Antibody variants against photoactive yellow protein

The target is photoactive yellow protein from Alphaproteobacteria: MIVIDACELPDFDAPRLAMAIEALPSEAVDTLPFGAIRLGDDGKVEYYSAAERHLSGSGDHDRIGLDFFSQIAPCMDNADFRGRVERARASGKLDLEFSHVGDFEDRDRELTVRIQSASTGGYWIFMRRD

The starting antibody Fv, with its heavy (HC) and light (LC) chains each numbered sequentially: VH: QVQLQESGPGLVKPSETLSLTCTVSGFSVSEYDLHWVRQAPGKGLEWLGVIWSEGILDYNTPFTSRLTISVDTSKNQFSLKLSSVTAADTAVYYCARSIGGALAHWGQGTLVTVSS VL: EIVLTQSPDFQSVTPKEKVTITCRASQSVSNFLHWYQQKPDQSPKLLIKHASTLESGIPSRFSGSGSGTDFTLTINSLEAEDAATYYCQQNKRAPSTFGQGTKLEIK

In silico complex, binder last:
Amino acid sequence: MIVIDACELPDFDAPRLAMAIEALPSEAVDTLPFGAIRLGDDGKVEYYSAAERHLSGSGDHDRIGLDFFSQIAPCMDNADFRGRVERARASGKLDLEFSHVGDFEDRDRELTVRIQSASTGGYWIFMRRD
Amino acid sequence: QVQLQESGPGLVKPSETLSLTCTVSGFSVSEYDLHWVRQAPGKGLEWLGVIWSEGILDYNTPFTSRLTISVDTSKNQFSLKLSSVTAADTAVYYCARSIGGALAHWGQGTLVTVSS
Amino acid sequence: EIVLTQSPDFQSVTPKEKVTITCRASQSVSNFLHWYQQKPDQSPKLLIKHASTLESGIPSRFSGSGSGTDFTLTINSLEAEDAATYYCQQNKRAPSTFGQGTKLEIK
Repeated sequence: MIVIDACELPDFDAPRLAMAIEALPSEAVDTLPFGAIRLGDDGKVEYYSAAERHLSGSGDHDRIGLDFFSQIAPCMDNADFRGRVERARASGKLDLEFSHVGDFEDRDRELTVRIQSASTGGYWIFMRRD
Repeated sequence: QVQLQESGPGLVKPSETLSLTCTVSGFSVSEYDLHWVRQAPGKGLEWLGVIWSEGILDYNTPFTSRLTISVDTSKNQFSLKLSSVTAADTAVYYCARSIGGALAHWGQGTLVTVSS
Repeated sequence: EIVLTQSPDFQSVTPKEKVTITCRASQSVSNFLHWYQQKPDQSPKLLIKHASTLESGIPSRFSGSGSGTDFTLTINSLEAEDAATYYCQQNKRAPSTFGQGTKLEIK
């Protein structure tokens, strides 16, 4: 029996990280050393990786269909995080990297955040805890 | 050490343009969100605007037609221009850096007087 | 625009006493509310971030509480050096806004 590992895990710093992530099966995305979340145009969760649940400490609950900023991450629902996404979406180009202070149970934790357009019309949020 | 320092003329004539520069050290102007705040003599703090780290600007509503914030990455500076000034624009002007939305680092402030 | 209203405008207090200053927002700001101290002829200094988190280097006698629209800054055992004007500030929505300030005077 020949086993072929076709999965190649992208680095957080990959230029087209969203495209690389979309080429993976969800099981591989769930093993990444950083969090991955996909939102629809309406801000509702379409995908929430097991890696993100693990790294954030937020538990096992299904998050699909929840409003991300009001129901999952109110700590990011401000002019600095949510506002940055909305300003970038209004300009028509969504390819951001920035630092954010605040995590679910650790208000002082620094995150490196990348946000890129998804092929499905929404966008990805990637979070690395440093 | 993180430092911010305002500079510019202390006296500006009515109807002219107030122009200030904030020189920063210990960090790059392109890495953080940078704000202008002012305080008229004996009054409270007034937020003027921000340049977000990605280069997008927000101005406080009364100033949208008169205020310009810009950045010069090569000199590690960001600047404020306020056109058509009146005596009501007399204030101490501060530049500040936010972290997590809180204004954690402030310049020393510079007084600008608008007088004929 | 979100208006922040502080109370009181002015308070004369005795050292060692507990002091409470309030800040009320015209609409919910969640926990995106910060407190600053400003002494005469000085720049503002961040005391409390995100309603209740003490900034590094700030004495533990300062604390913050509240969420949504009602916030409180508390100084548990006032010291003479705490004579200053205190401001709340929100960053829930642009434009960011400040309260009008509360001046504390020490007897």

Every structure and every change in binding described here is a prediction, and none has been measured.

What happens with LC K92N in CDR-L3, where lysine forms a salt bridge with target D77 and hydrogen bonds to the backbone of D77 and A79? The mutant is predicted to bind more weakly, so the start remains the incumbent, our best design so far. The asparagine cannot be placed reliably, but losing the charge pair is a plausible cause.

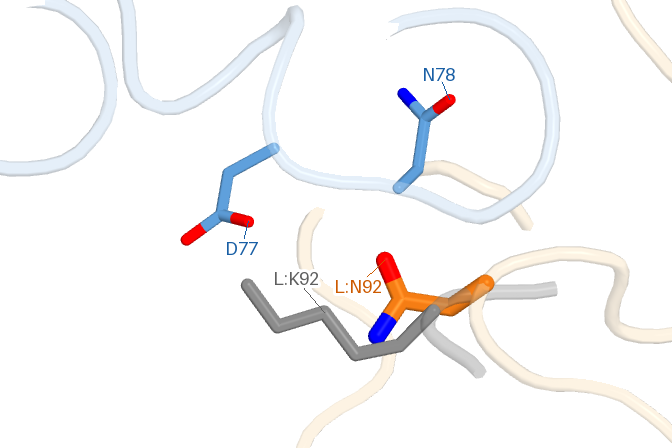
LC K92N beside target D77 and N78, with the old side chain gray, the new one orange and target residues blue. In every panel, a dashed line is a polar contact in that particular model; a bond that most other predictions lack is treated as absent in the text.

How about LC F32N in CDR-L1, replacing a ring that rests against target C75, D77 and N78? This swap is predicted to boost binding, and the mutant becomes the incumbent. Asparagine touches only N78 but hydrogen bonds to it, which may repay the lost packing.

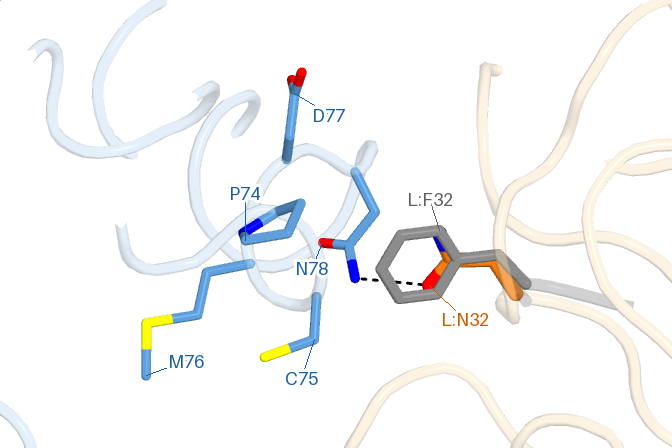
LC F32N with the target stretch from P74 to N78.

Next door, LC N31 only grazes target C75 and R107, so what does LC N31Y do? Predicted binding is essentially unchanged, and the swap is not kept. Tyrosine lies against R107, apparently to little benefit in this setting.

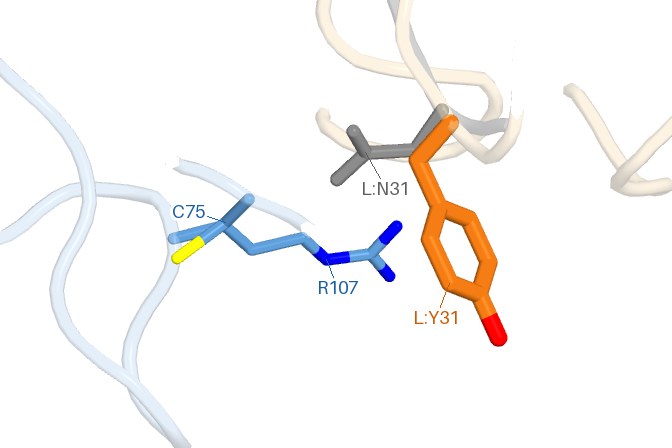
LC N31Y near target C75 and R107.

What of HC G101N in CDR-H3, where glycine just brushes target D80? It is predicted to diminish binding. Asparagine meets target N78 and hydrogen bonds to D80, so the contacts alone do not explain the loss. Perhaps the loop needs glycine's flexibility.

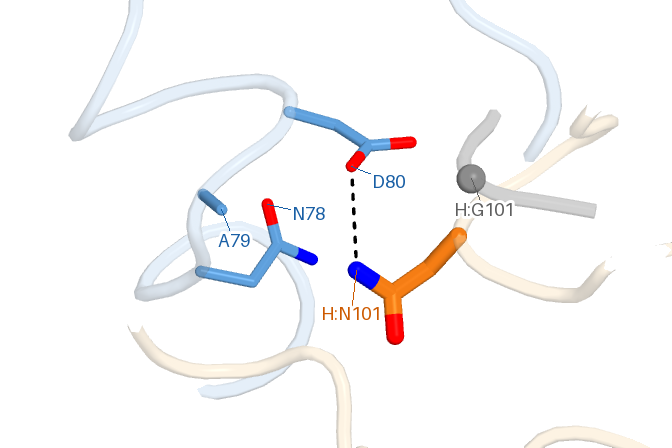
HC G101N beside target N78, A79 and D80.

How does HC Y32K + LC N31Y + LC N32F fare? HC Y32, in CDR-H1, has no lasting contact, LC N31 skims target C75 and R107, and LC N32 hydrogen bonds to target N78. The mutant is predicted to bind more tightly and becomes the incumbent. The lysine lightly touches target S99 and E110, the tyrosine covers C75 and R107, and the restored phenylalanine covers C75 and N78. Elsewhere, HC D58 gains a salt bridge with target R87 while LC K49 loses one with target D108. The neighbouring rings may support each other, but no single swap can take the credit.

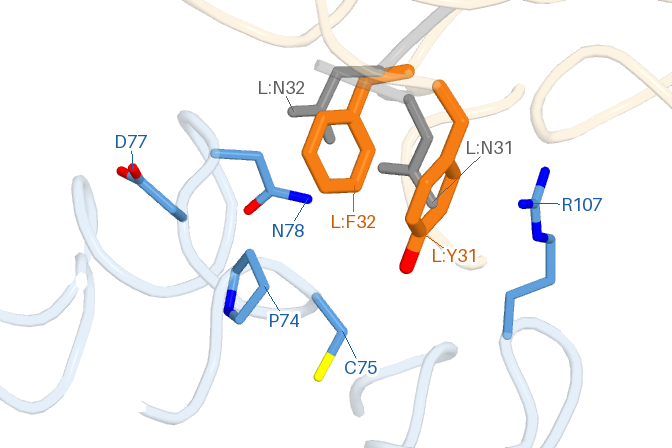
LC N31Y + LC N32F with target C75, N78 and R107.

With tyrosine now against target C75 and R107, what follows from LC Y31K? Binding is predicted to be far weaker. Lysine brings a positive charge close to R107, and LC H50 loses its contact with target V101 and a hydrogen bond to the R107 backbone. Repulsion probably compounds the loss of the ring.

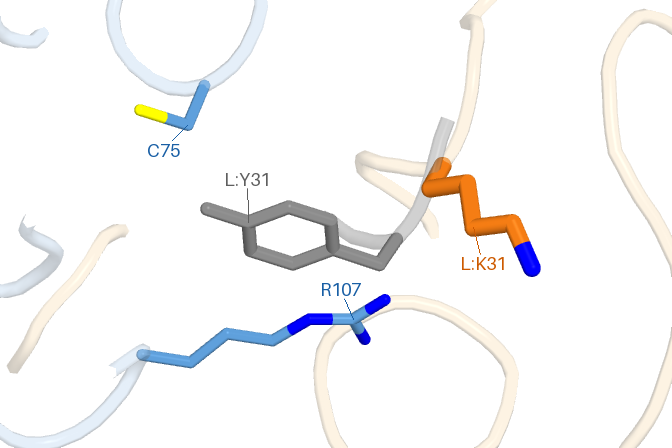
LC Y31K next to target C75 and R107.

What comes of LC S96L, at a CDR-L3 serine with no consistent target contact? The swap is predicted to boost binding and joins the incumbent. Leucine only grazes target A79, but LC R93 gains a salt bridge with target D77, and HC W52 shifts from target R87 to R84. The benefit may be indirect, through a change in how the antibody sits.

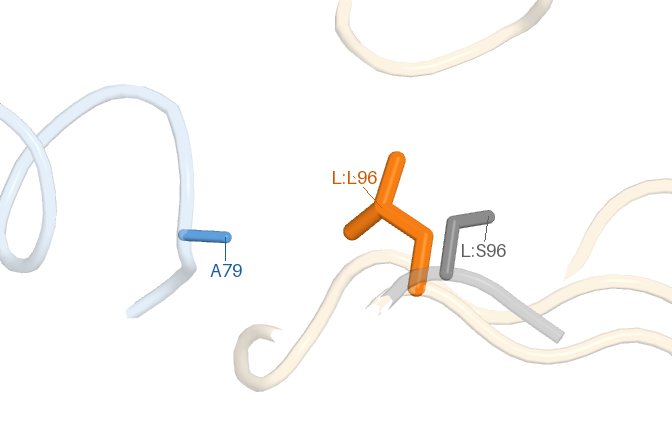
LC S96L near target A79.

In this new background, what does LC Y31K do, again replacing the ring on target C75 and R107? The mutant is predicted to bind far more weakly. Lysine once more sits by the like-charged R107 and LC H50 loses contacts, suggesting the same liability with either residue at LC 96.

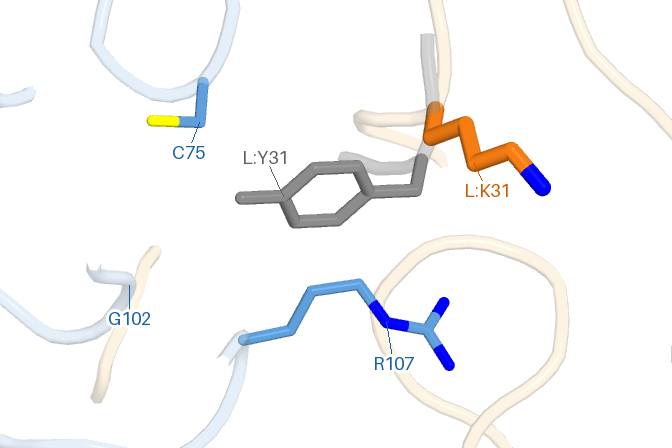
LC Y31K with target C75, G102 and R107.

And LC K92N in this incumbent, where lysine still pairs with target D77? It is predicted to diminish binding. Asparagine keeps the backbone hydrogen bond to target A79, which needs no particular side chain, but loses both links to D77. Lysine's reach and charge seem to be what count.

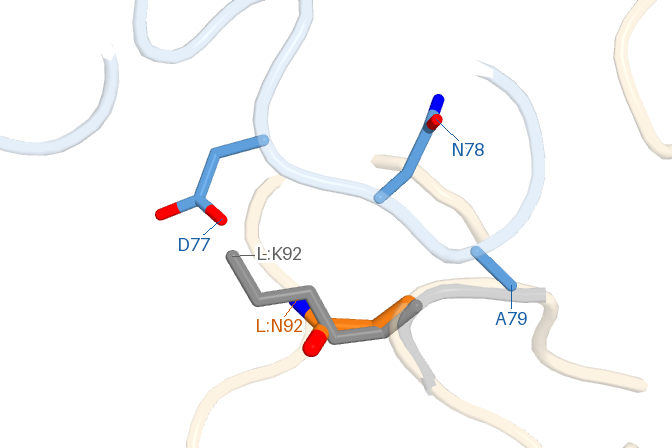
LC K92N beside target D77, N78 and A79.

What if LC F32T puts a small polar residue in place of the ring on target C75 and N78? Weaker binding is predicted. Threonine touches only N78, without the hydrogen bond that asparagine made earlier, so probably nothing makes up for leaving C75.

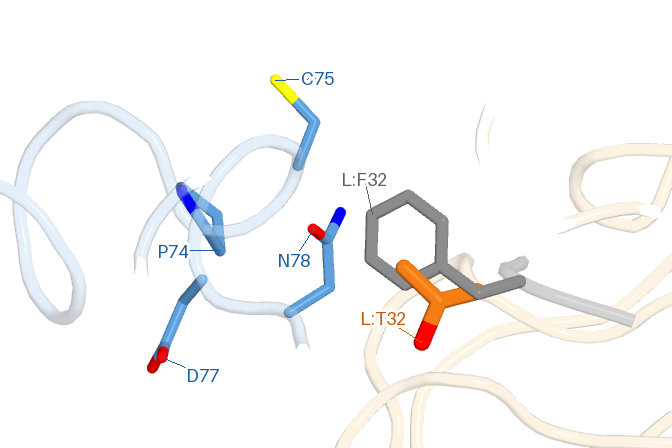
LC F32T among target P74, C75, D77 and N78.

Where does HC D33Q + HC E54G + LC N91S lead? HC D33, in CDR-H1, pairs with target R84 but lies near the like-charged D80. HC E54, in CDR-H2, also pairs with R84, touches target L96 and F98, and bonds to the E97 backbone. LC N91, in CDR-L3, hydrogen bonds to target A79 and D80. The mutant is predicted to bind more weakly. Glutamine merely leans on R84, glycine makes no stable contact, and serine keeps only the backbone bond to A79. Removing both acids from R84 is a likely cost, though the swaps cannot be separated.

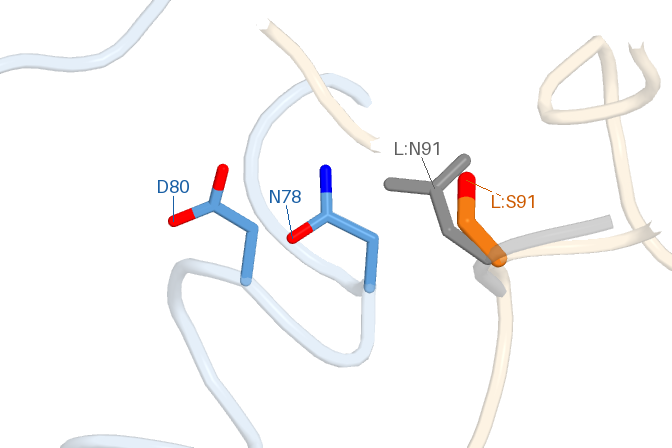
LC N91S near target N78 and D80.

What would you expect from LC Y31E, which puts an acid where tyrosine lies on target C75 and R107? It is predicted to diminish binding. Glutamate forms a salt bridge with R107, but the C75 contact goes, as does the hydrogen bond from LC T53 to target D108. A complementary charge appears to replace only part of what the ring provides.

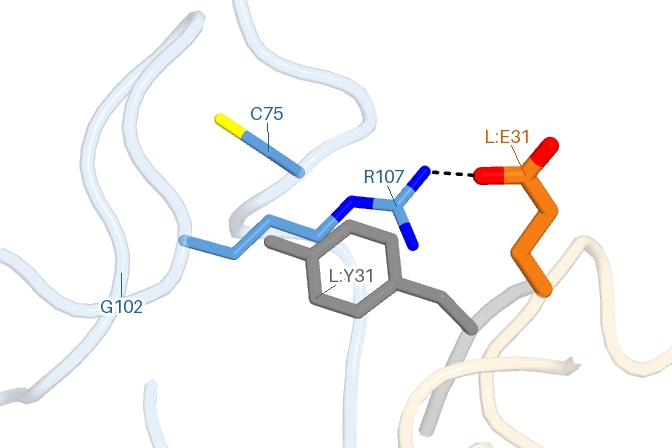
LC Y31E with target C75, G102 and R107.

How about HC G101H + LC Y31M + LC K92H, changing the glycine near target D80, the ring on C75 and R107, and the lysine paired with D77? Predicted binding falls sharply. HC H101 reaches target V101, methionine holds C75 but not R107, and LC H92 keeps the hydrogen bonds without the salt bridge. The losses at R107 and D77 echo earlier mutants and may add up, but each swap's share is unknown.

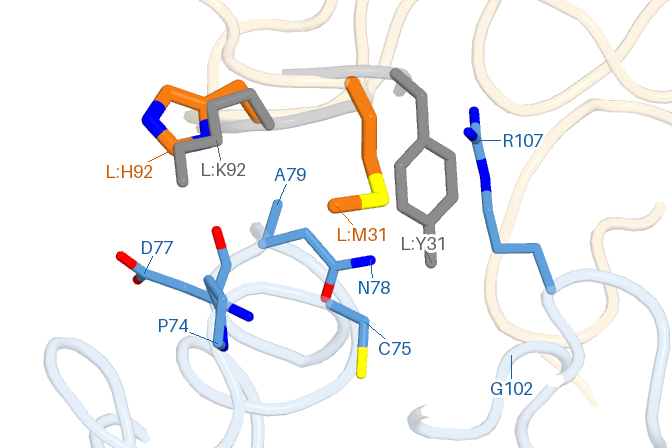
LC Y31M + LC K92H with target C75, D77, A79 and R107.

What do the aromatic swaps HC D33W + LC Y31F + LC H50Y bring? The aspartate pairs with target R84, the tyrosine covers C75 and R107, and the histidine, in CDR-L2, touches V101 and hydrogen bonds with R107. Together they are predicted to diminish binding greatly. Tryptophan lies against target R84, F98 and S99, phenylalanine preserves the tyrosine's packing, and LC Y50 rests on R107 but gives up V101 and a hydrogen bond. HC E54 also loses its salt bridge, so leaving R84 without either acid may be part of the cost.

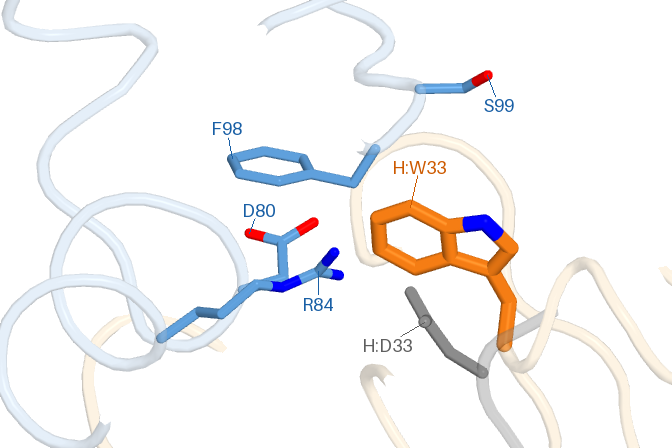
HC D33W among target D80, R84, F98 and S99.

How does LC F32V do, with a small hydrophobic residue replacing the ring on target C75 and N78? This mutant is predicted to bind far more weakly. Valine touches N78 alone, and probably suffers because it neither reaches C75 nor offers a side-chain hydrogen bond.

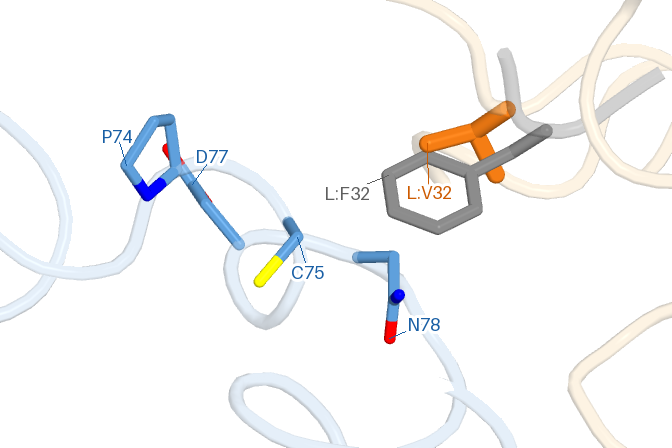
LC F32V beside target P74, C75, D77 and N78.

What if LC Y31N returns the ring on target C75 and R107 to the starting asparagine? A large drop in binding is predicted. Asparagine scarcely reaches R107, and LC H50 lets go of target V101. A tyrosine that made little difference earlier thus matters in this background, possibly because its neighbour is now LC F32.

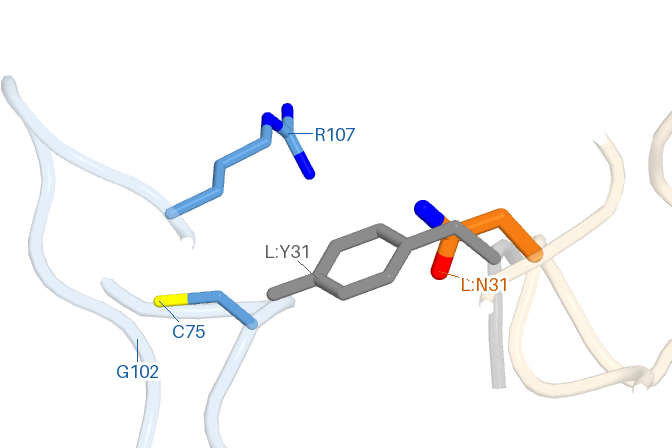
LC Y31N near target C75, G102 and R107.

What results from HC W52S + LC Y31K + LC F32N? The tryptophan, in CDR-H2, spans target A79, D80 and R84, while the LC rings cover target C75, N78 and R107. The mutant is predicted to bind far more weakly. Serine just brushes R84 and lysine has no settled contact, although asparagine regains its hydrogen bond to N78. That bond presumably cannot offset so much lost aromatic surface.

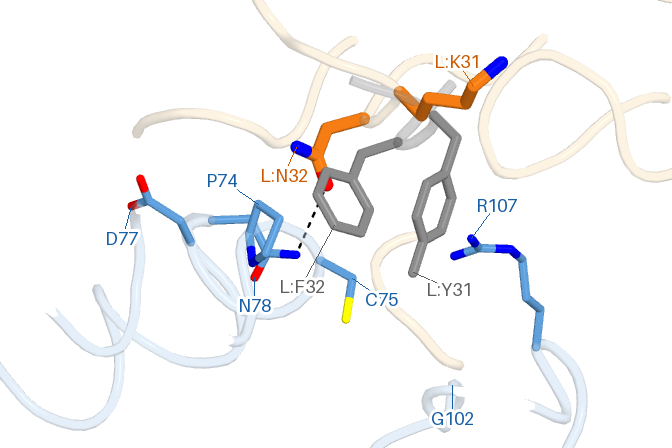
LC Y31K + LC F32N with target C75, N78 and R107.

The best design overall is therefore the start plus HC Y32K + LC N31Y + LC S96L. It is predicted to bind far more tightly than the start, with moderate confidence in the modelled interface.

Its sequence is: VH: QVQLQESGPGLVKPSETLSLTCTVSGFSVSEKDLHWVRQAPGKGLEWLGVIWSEGILDYNTPFTSRLTISVDTSKNQFSLKLSSVTAADTAVYYCARSIGGALAHWGQGTLVTVSS VL: EIVLTQSPDFQSVTPKEKVTITCRASQSVSYFLHWYQQKPDQSPKLLIKHASTLESGIPSRFSGSGSGTDFTLTINSLEAEDAATYYCQQNKRAPLTFGQGTKLEIK

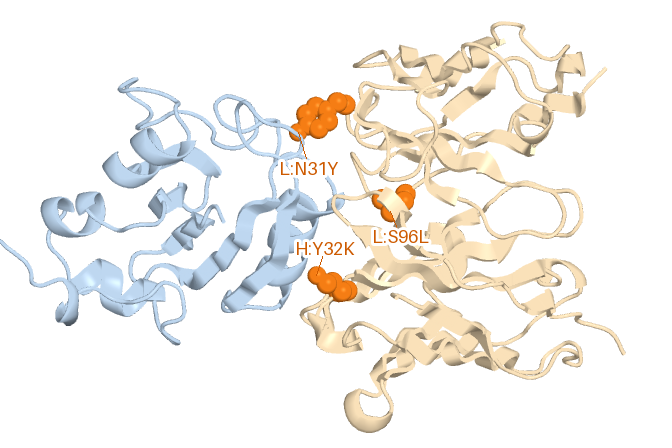
The whole final complex, with the target pale blue, the binder pale orange and side chains that differ from the start as orange spheres.

So what does this target want from a binder? The predictions favor neighbouring rings, LC Y31 and LC F32, over target C75, N78 and R107. Asparagine also suits LC 32, at least beside LC N31. They favor a positive LC K92 facing target D77, glycine at HC 101 and leucine at LC 96. On the less direct evidence of combined swaps, they also favor acids at HC 33 and HC 54 around target R84, the broad ring of HC W52 over target A79, D80 and R84, and hydrogen bonding from LC H50 and LC N91. HC K32 is carried along, its own contribution untested. The things to avoid are a positive charge or a small polar residue at LC 31, short branched side chains at LC 32, and trading away the salt bridges to target D77 and R84. Even an acid that pairs with target R107 is predicted to serve less well than the tyrosine lying against it.